# Mutating a minibinder against a DUF2290 domain-containing protein

The target is a DUF2290 domain-containing protein from Enterobacterales.

Target sequence: MLTLREIHAEILDVTEKVISVGLSNKENYPNIERFGGGISQIGISGVSDLAIALKKVPYKDLYAALEHAKFYNFILADGGIIQMIYIFKNDAILKHKLAYFPSPDFESFQSESELYMDDCVYVEILDKRVIPVAVRFDYDCTPGTFEDLVHPKSHLTLGQYENCRIPVCSPITPSLFIEFILRSFYNTALLNFSDKINLKFKRFQETATALEKDRIHIRVR

Starting binder: SEAEDAYTRLLFALLDAQDLLKLVKYKHDDKDDEDIQDMEQKVEDFAGKREELEEAIENGDDEDEVEEQLEDLTAQVKDLLDELKEFFKNN

All structures here, and all verdicts on binding, are computed rather than measured.

## F12L/K27A

On binder helix 1, F12 packs against target I87, L94 and K95, while K27 grazes target D61. Does F12L/K27A reduce affinity?

Prediction: Yes, affinity seems to decrease.

The variant cannot be placed reliably, so contacts offer no explanation. The starting design remains the baseline.

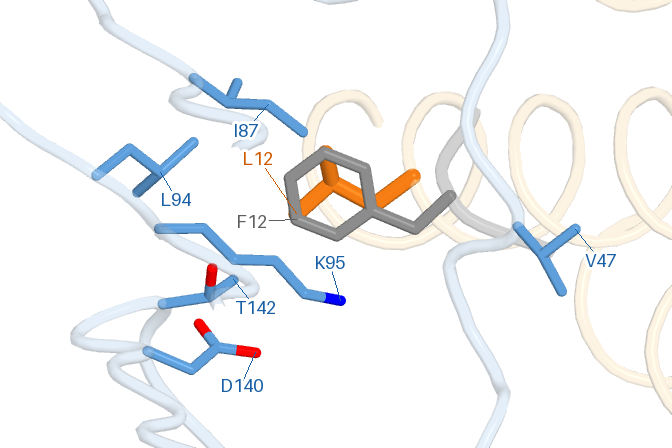
F12L near target I87, L94 and K95, with the old side chain gray, the new one orange and target residues blue. The close-ups each come from a single predicted structure, whose polar contacts are dashed; the discussion ignores those that don't recur across predictions.

## D19S/K85A

Binder D19, on helix 1, touches target G46, L50 and F71 and hydrogen-bonds to V47's backbone. K85, on helix 3, rests on target A53. What's the binding outcome of D19S/K85A?

Prediction: An improvement.

S19 packs against target V47, L50 and F71, and A85 brushes A53 and L54. Removing charge beside these nonpolar residues may help, though neither mutation can be credited alone. This becomes the baseline.

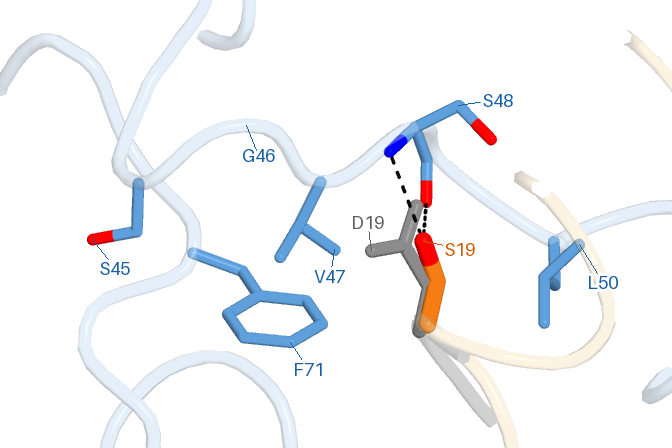
D19S beside target V47, L50 and F71.

## S19D/K89Q

Binder S19 contacts target V47, L50 and F71, and K89, on helix 3, contacts target V57. Is S19D/K89Q positive, negative or null for affinity?

Prediction: Null, most likely.

D19 hydrogen-bonds to target S45 and the G46 and V47 backbone, while Q89 still touches V57. Binder D16 loses its hydrogen bond to target S48, so gains and losses may cancel. The baseline stays.

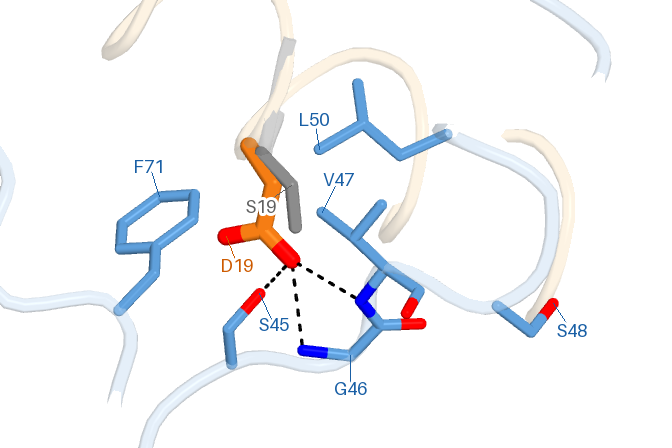
S19D beside target S45, G46 and V47.

## F12V/E54K

Binder F12 lies against target I87, L94 and K95, and E54, on helix 2, against target G36. Does F12V/E54K weaken binding?

Prediction: Yes, it appears to.

V12 reaches only target K95, and K54 merely skims F35 and G36. Binder Y7 and T8 also lose contact with target G36 and T142, respectively. Thinner packing may explain why this variant is dropped.

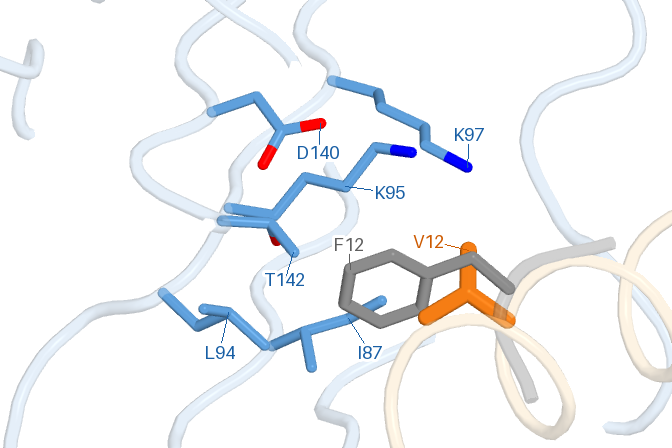
F12V near target I87, L94 and K95.

## L20V/F88S

Binder L20, on helix 1, packs against target L50 and L54. F88, on helix 3, covers target L54, V57, D61 and A65. What does L20V/F88S do to binding?

Prediction: A reduction.

V20 only grazes target L54, and S88 only V57. The smaller side chains probably leave this largely hydrophobic patch exposed, despite a new salt bridge from binder K27 to target D61. The baseline holds.

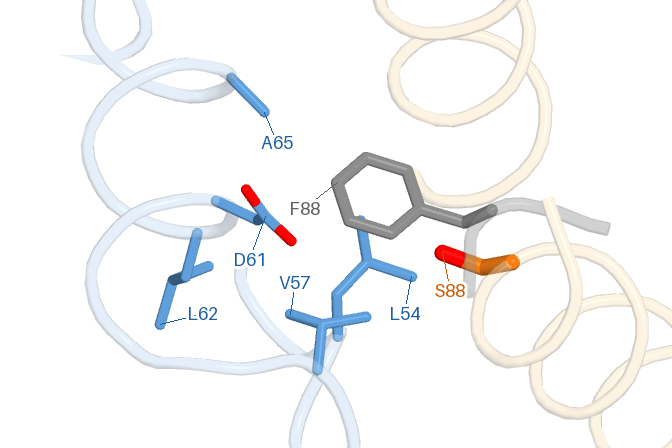
F88S facing target L54, V57 and A65.

## D5V/F12D

Early in helix 1, binder D5 touches target P143, and F12 meets target I87, L94 and K95. How does D5V/F12D rate for affinity?

Prediction: Positive, most likely.

D12 forms salt bridges with target K95 and K97, and V5 stays on P143. Binder S19 adds packing on target S48, while T8 loosens from I39 and T142. Both an acid beside lysines and a nonpolar group against proline plausibly help. Both mutations enter the baseline.

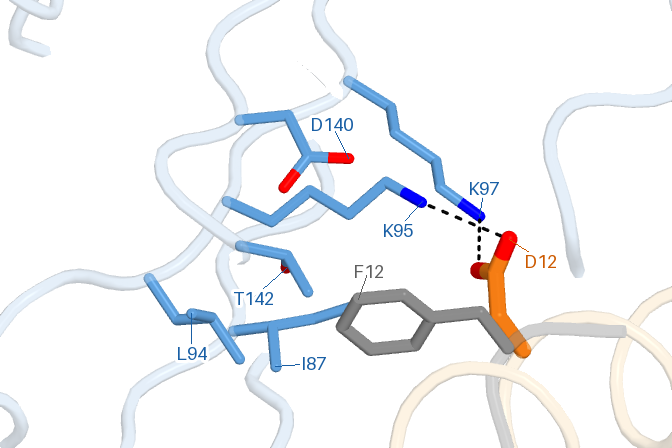
F12D near target K95 and K97.

## L23N/Y26F

Further along helix 1, binder L23 packs against target L50, A65 and F71, and Y26 against target H68 and A69. Does L23N/Y26F lower affinity?

Prediction: Yes, it seems to fall sharply.

No dependable bound structure emerges. A polar amide may be unwelcome in leucine's hydrophobic site, but there are no contacts to confirm this. The variant is discarded.

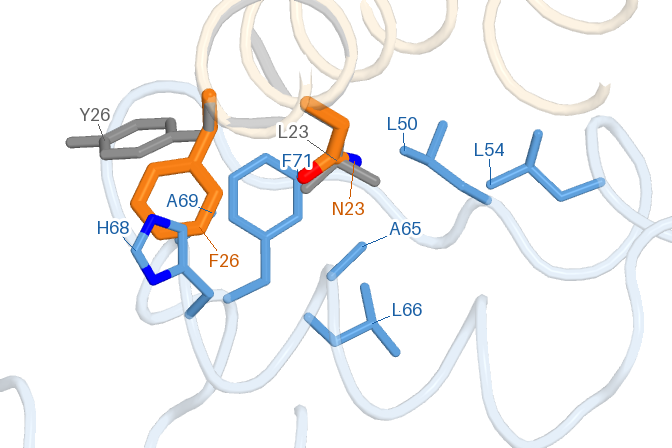
L23N/Y26F laid onto the earlier design's pose, near target L50, A65, H68, A69 and F71.

## D12W/L23I

Binder D12 pairs with target K95 and K97, and L23 sits among target L50, A65 and F71. What's the outcome of D12W/L23I for binding?

Prediction: A large reduction.

W12 packs against target I39, I87, L94 and K95, and I23 keeps leucine's partners. However, the salt bridges from binder positions 12 and 16 vanish, as do S19's contacts with target S48. Lost charge pairing may matter, as may isoleucine's branched shape. The baseline is unchanged.

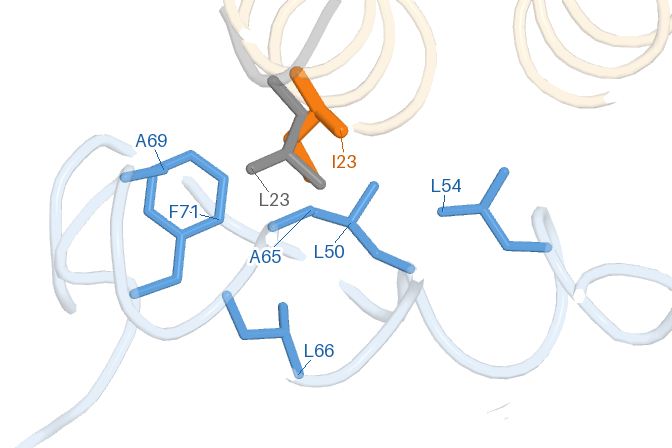
L23I among target L50, A65 and F71.

## D12F/L23F

Again, binder D12 bridges to target K95 and K97, and L23 contacts L50, A65 and F71. Would you rate D12F/L23F positive, negative or null for affinity?

Prediction: Strongly negative, most likely.

F12 regains target I87, L94 and K95, and F23 additionally reaches L66 and A69. The extra packing may not repay the lost salt bridges, or the ring may crowd position 23. Neither mutation is kept.

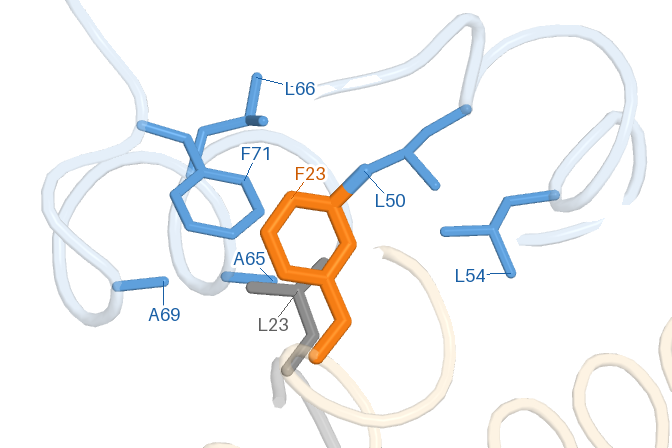
F23 of the L23F mutation among target L50, A65, L66, A69 and F71.

## L11A/D16N

On helix 1, binder L11 packs against target F35 and I39. D16 hydrogen-bonds to target S48 and pairs with K97. Does L11A/D16N cost affinity?

Prediction: Yes, apparently a great deal.

A11 has no lasting target contact, and N16 keeps S48 but loses the salt bridge. Binder E4 also parts from target K89. Giving up both hydrophobic packing and charge pairing is the likely cause. The baseline stands.

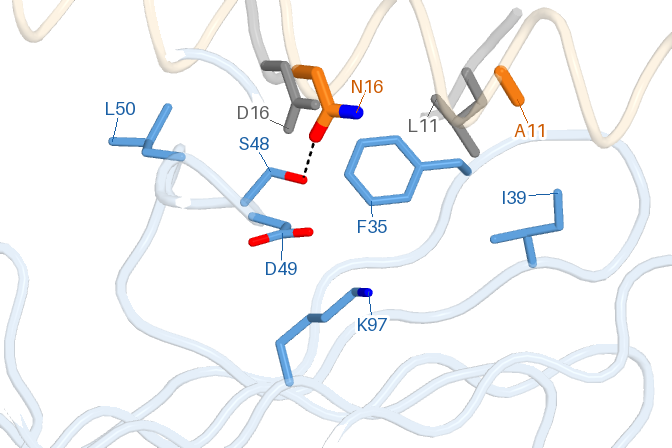
L11A/D16N near target F35, I39, S48 and K97.

## R9A/Y26F

Binder R9, on helix 1, hydrogen-bonds to the backbone of target P143, and Y26 rests on target H68 and A69. How does binding respond to R9A/Y26F?

Prediction: A large reduction.

F26 keeps both of tyrosine's partners, whereas A9 no longer holds onto the target. That points toward the lost hydrogen bond, without proving it. The variant is set aside.

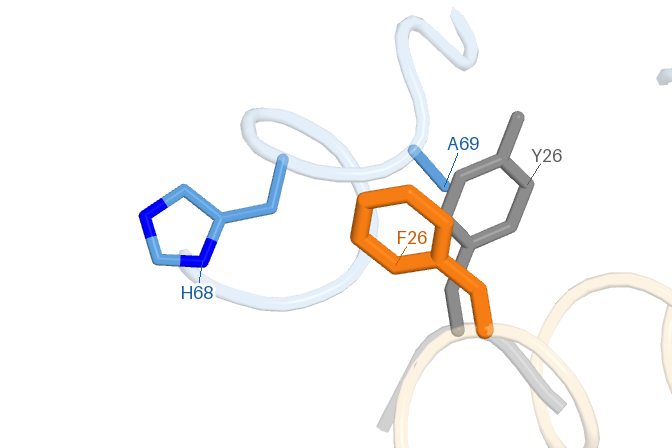
Y26F beside target H68 and A69.

## T8I/Y26F

Binder T8, on helix 1, lightly touches target I39, L94 and T142, while Y26 lies on H68 and A69. Is T8I/Y26F positive, negative or null for affinity?

Prediction: Positive, most likely.

I8 packs against target I39 and L94, and F26 keeps the same partners. Better hydrophobic contact may outweigh the loss of salt bridges from binder E4 and D16 to target K89 and K97. Y26F appears tolerable, casting more suspicion on L23N and R9A earlier. This is the new baseline.

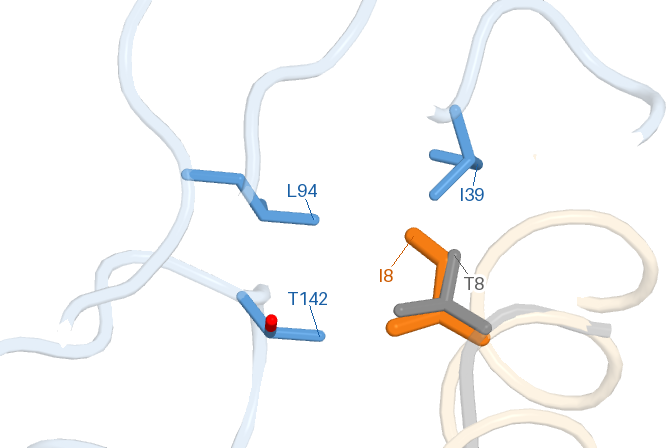
T8I near target I39, L94 and T142.

## R9F/E54A

Binder R9 and E54 hydrogen-bond to the target backbone at P143 and G36, respectively. Does R9F/E54A reduce affinity?

Prediction: Yes, it seems to drop steeply.

Neither new side chain can form those bonds or maintains target contact, which probably explains the drop. Binder S19, L20 and K22 also lose some packing, although D16 regains target K97. The baseline is retained.

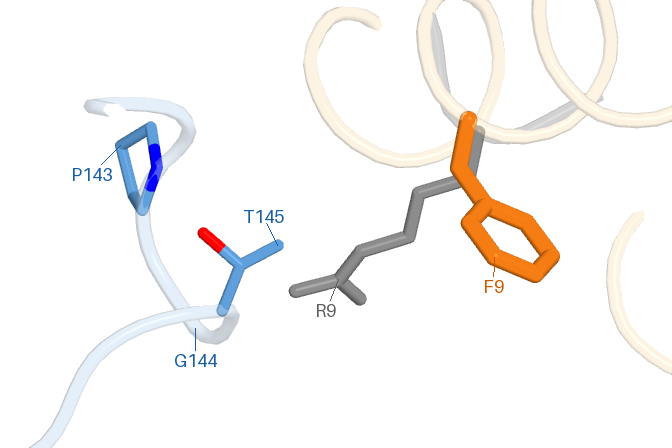
R9F near target P143, G144 and T145.

## H28A/E58D

Binder H28, in a loop, has no persistent target contact, and E58, on helix 2, grazes target G37. What's the binding outcome of H28A/E58D?

Prediction: No meaningful shift.

Neither new residue engages the target steadily, though binder L23 picks up target L50. Both sites are probably too peripheral to matter. The baseline stays.

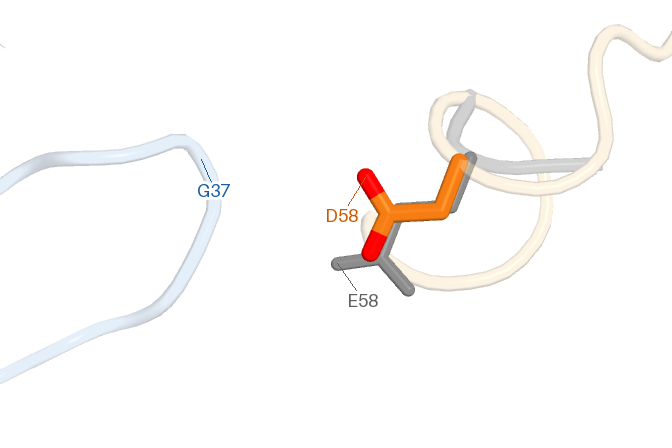
E58D near target G37.

## E58D/Q76K

Binder E58 skims target G37, and Q76, on helix 3, makes no regular target contact. How would you rate E58D/Q76K for affinity?

Prediction: Null, most likely.

D58 still skims G37, K76 stays clear, and binder L23 again gains target L50. The interface is little altered, which likely explains the result. Neither mutation is adopted.

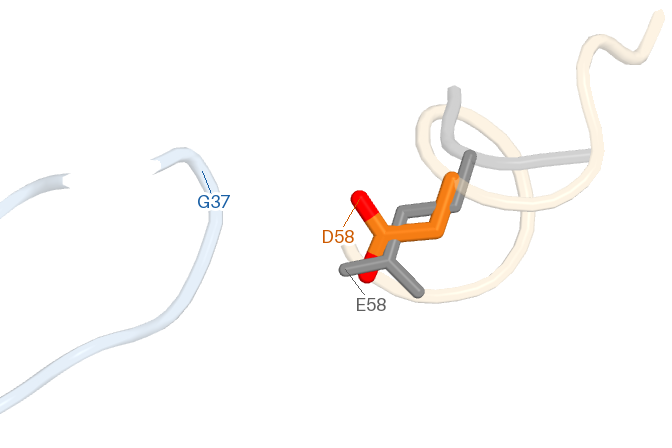
E58D alongside target G37.

## What does this target want from a binder?

The best design carries D5V/T8I/F12D/D19S/Y26F/K85A. It is predicted to bind far better than the start, with a confidently modelled interface.

Final binder: SEAEVAYIRLLDALLDAQSLLKLVKFKHDDKDDEDIQDMEQKVEDFAGKREELEEAIENGDDEDEVEEQLEDLTAQVKDLLDELAEFFKNN

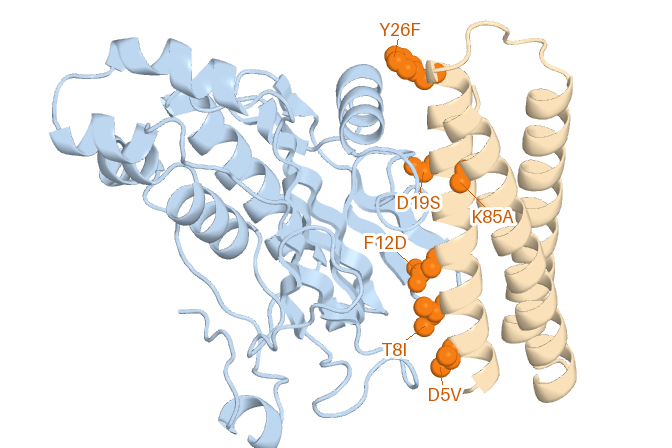
The final complex, with the target pale blue, the binder pale orange and side chains that differ from the start as orange spheres.

Because mutations came in pairs, individual preferences are inferred. The predictions favor an interface carried by binder helix 1, with nonpolar V5 on target P143, I8 and L11 around target F35, I39 and L94, and an aromatic ring at 26 against target H68 and A69. Binder L20 and L23, supported by F88 from helix 3, cover the hydrophobic surface around target L50, L54, V57, A65 and F71.

Among polar residues, they favor binder aspartates at 12 and 16, near target K95, K97 and S48, and keeping R9 and E54 for backbone hydrogen bonds to target P143 and G36. Position 19 seems to accept serine or aspartate, while 28, 58 and 76 appear to matter little.

The predictions argue against shrinking binder L11, L20 or F88, replacing L23 or R9, or putting a hydrophobic residue back at position 12, even when it touches more of the target.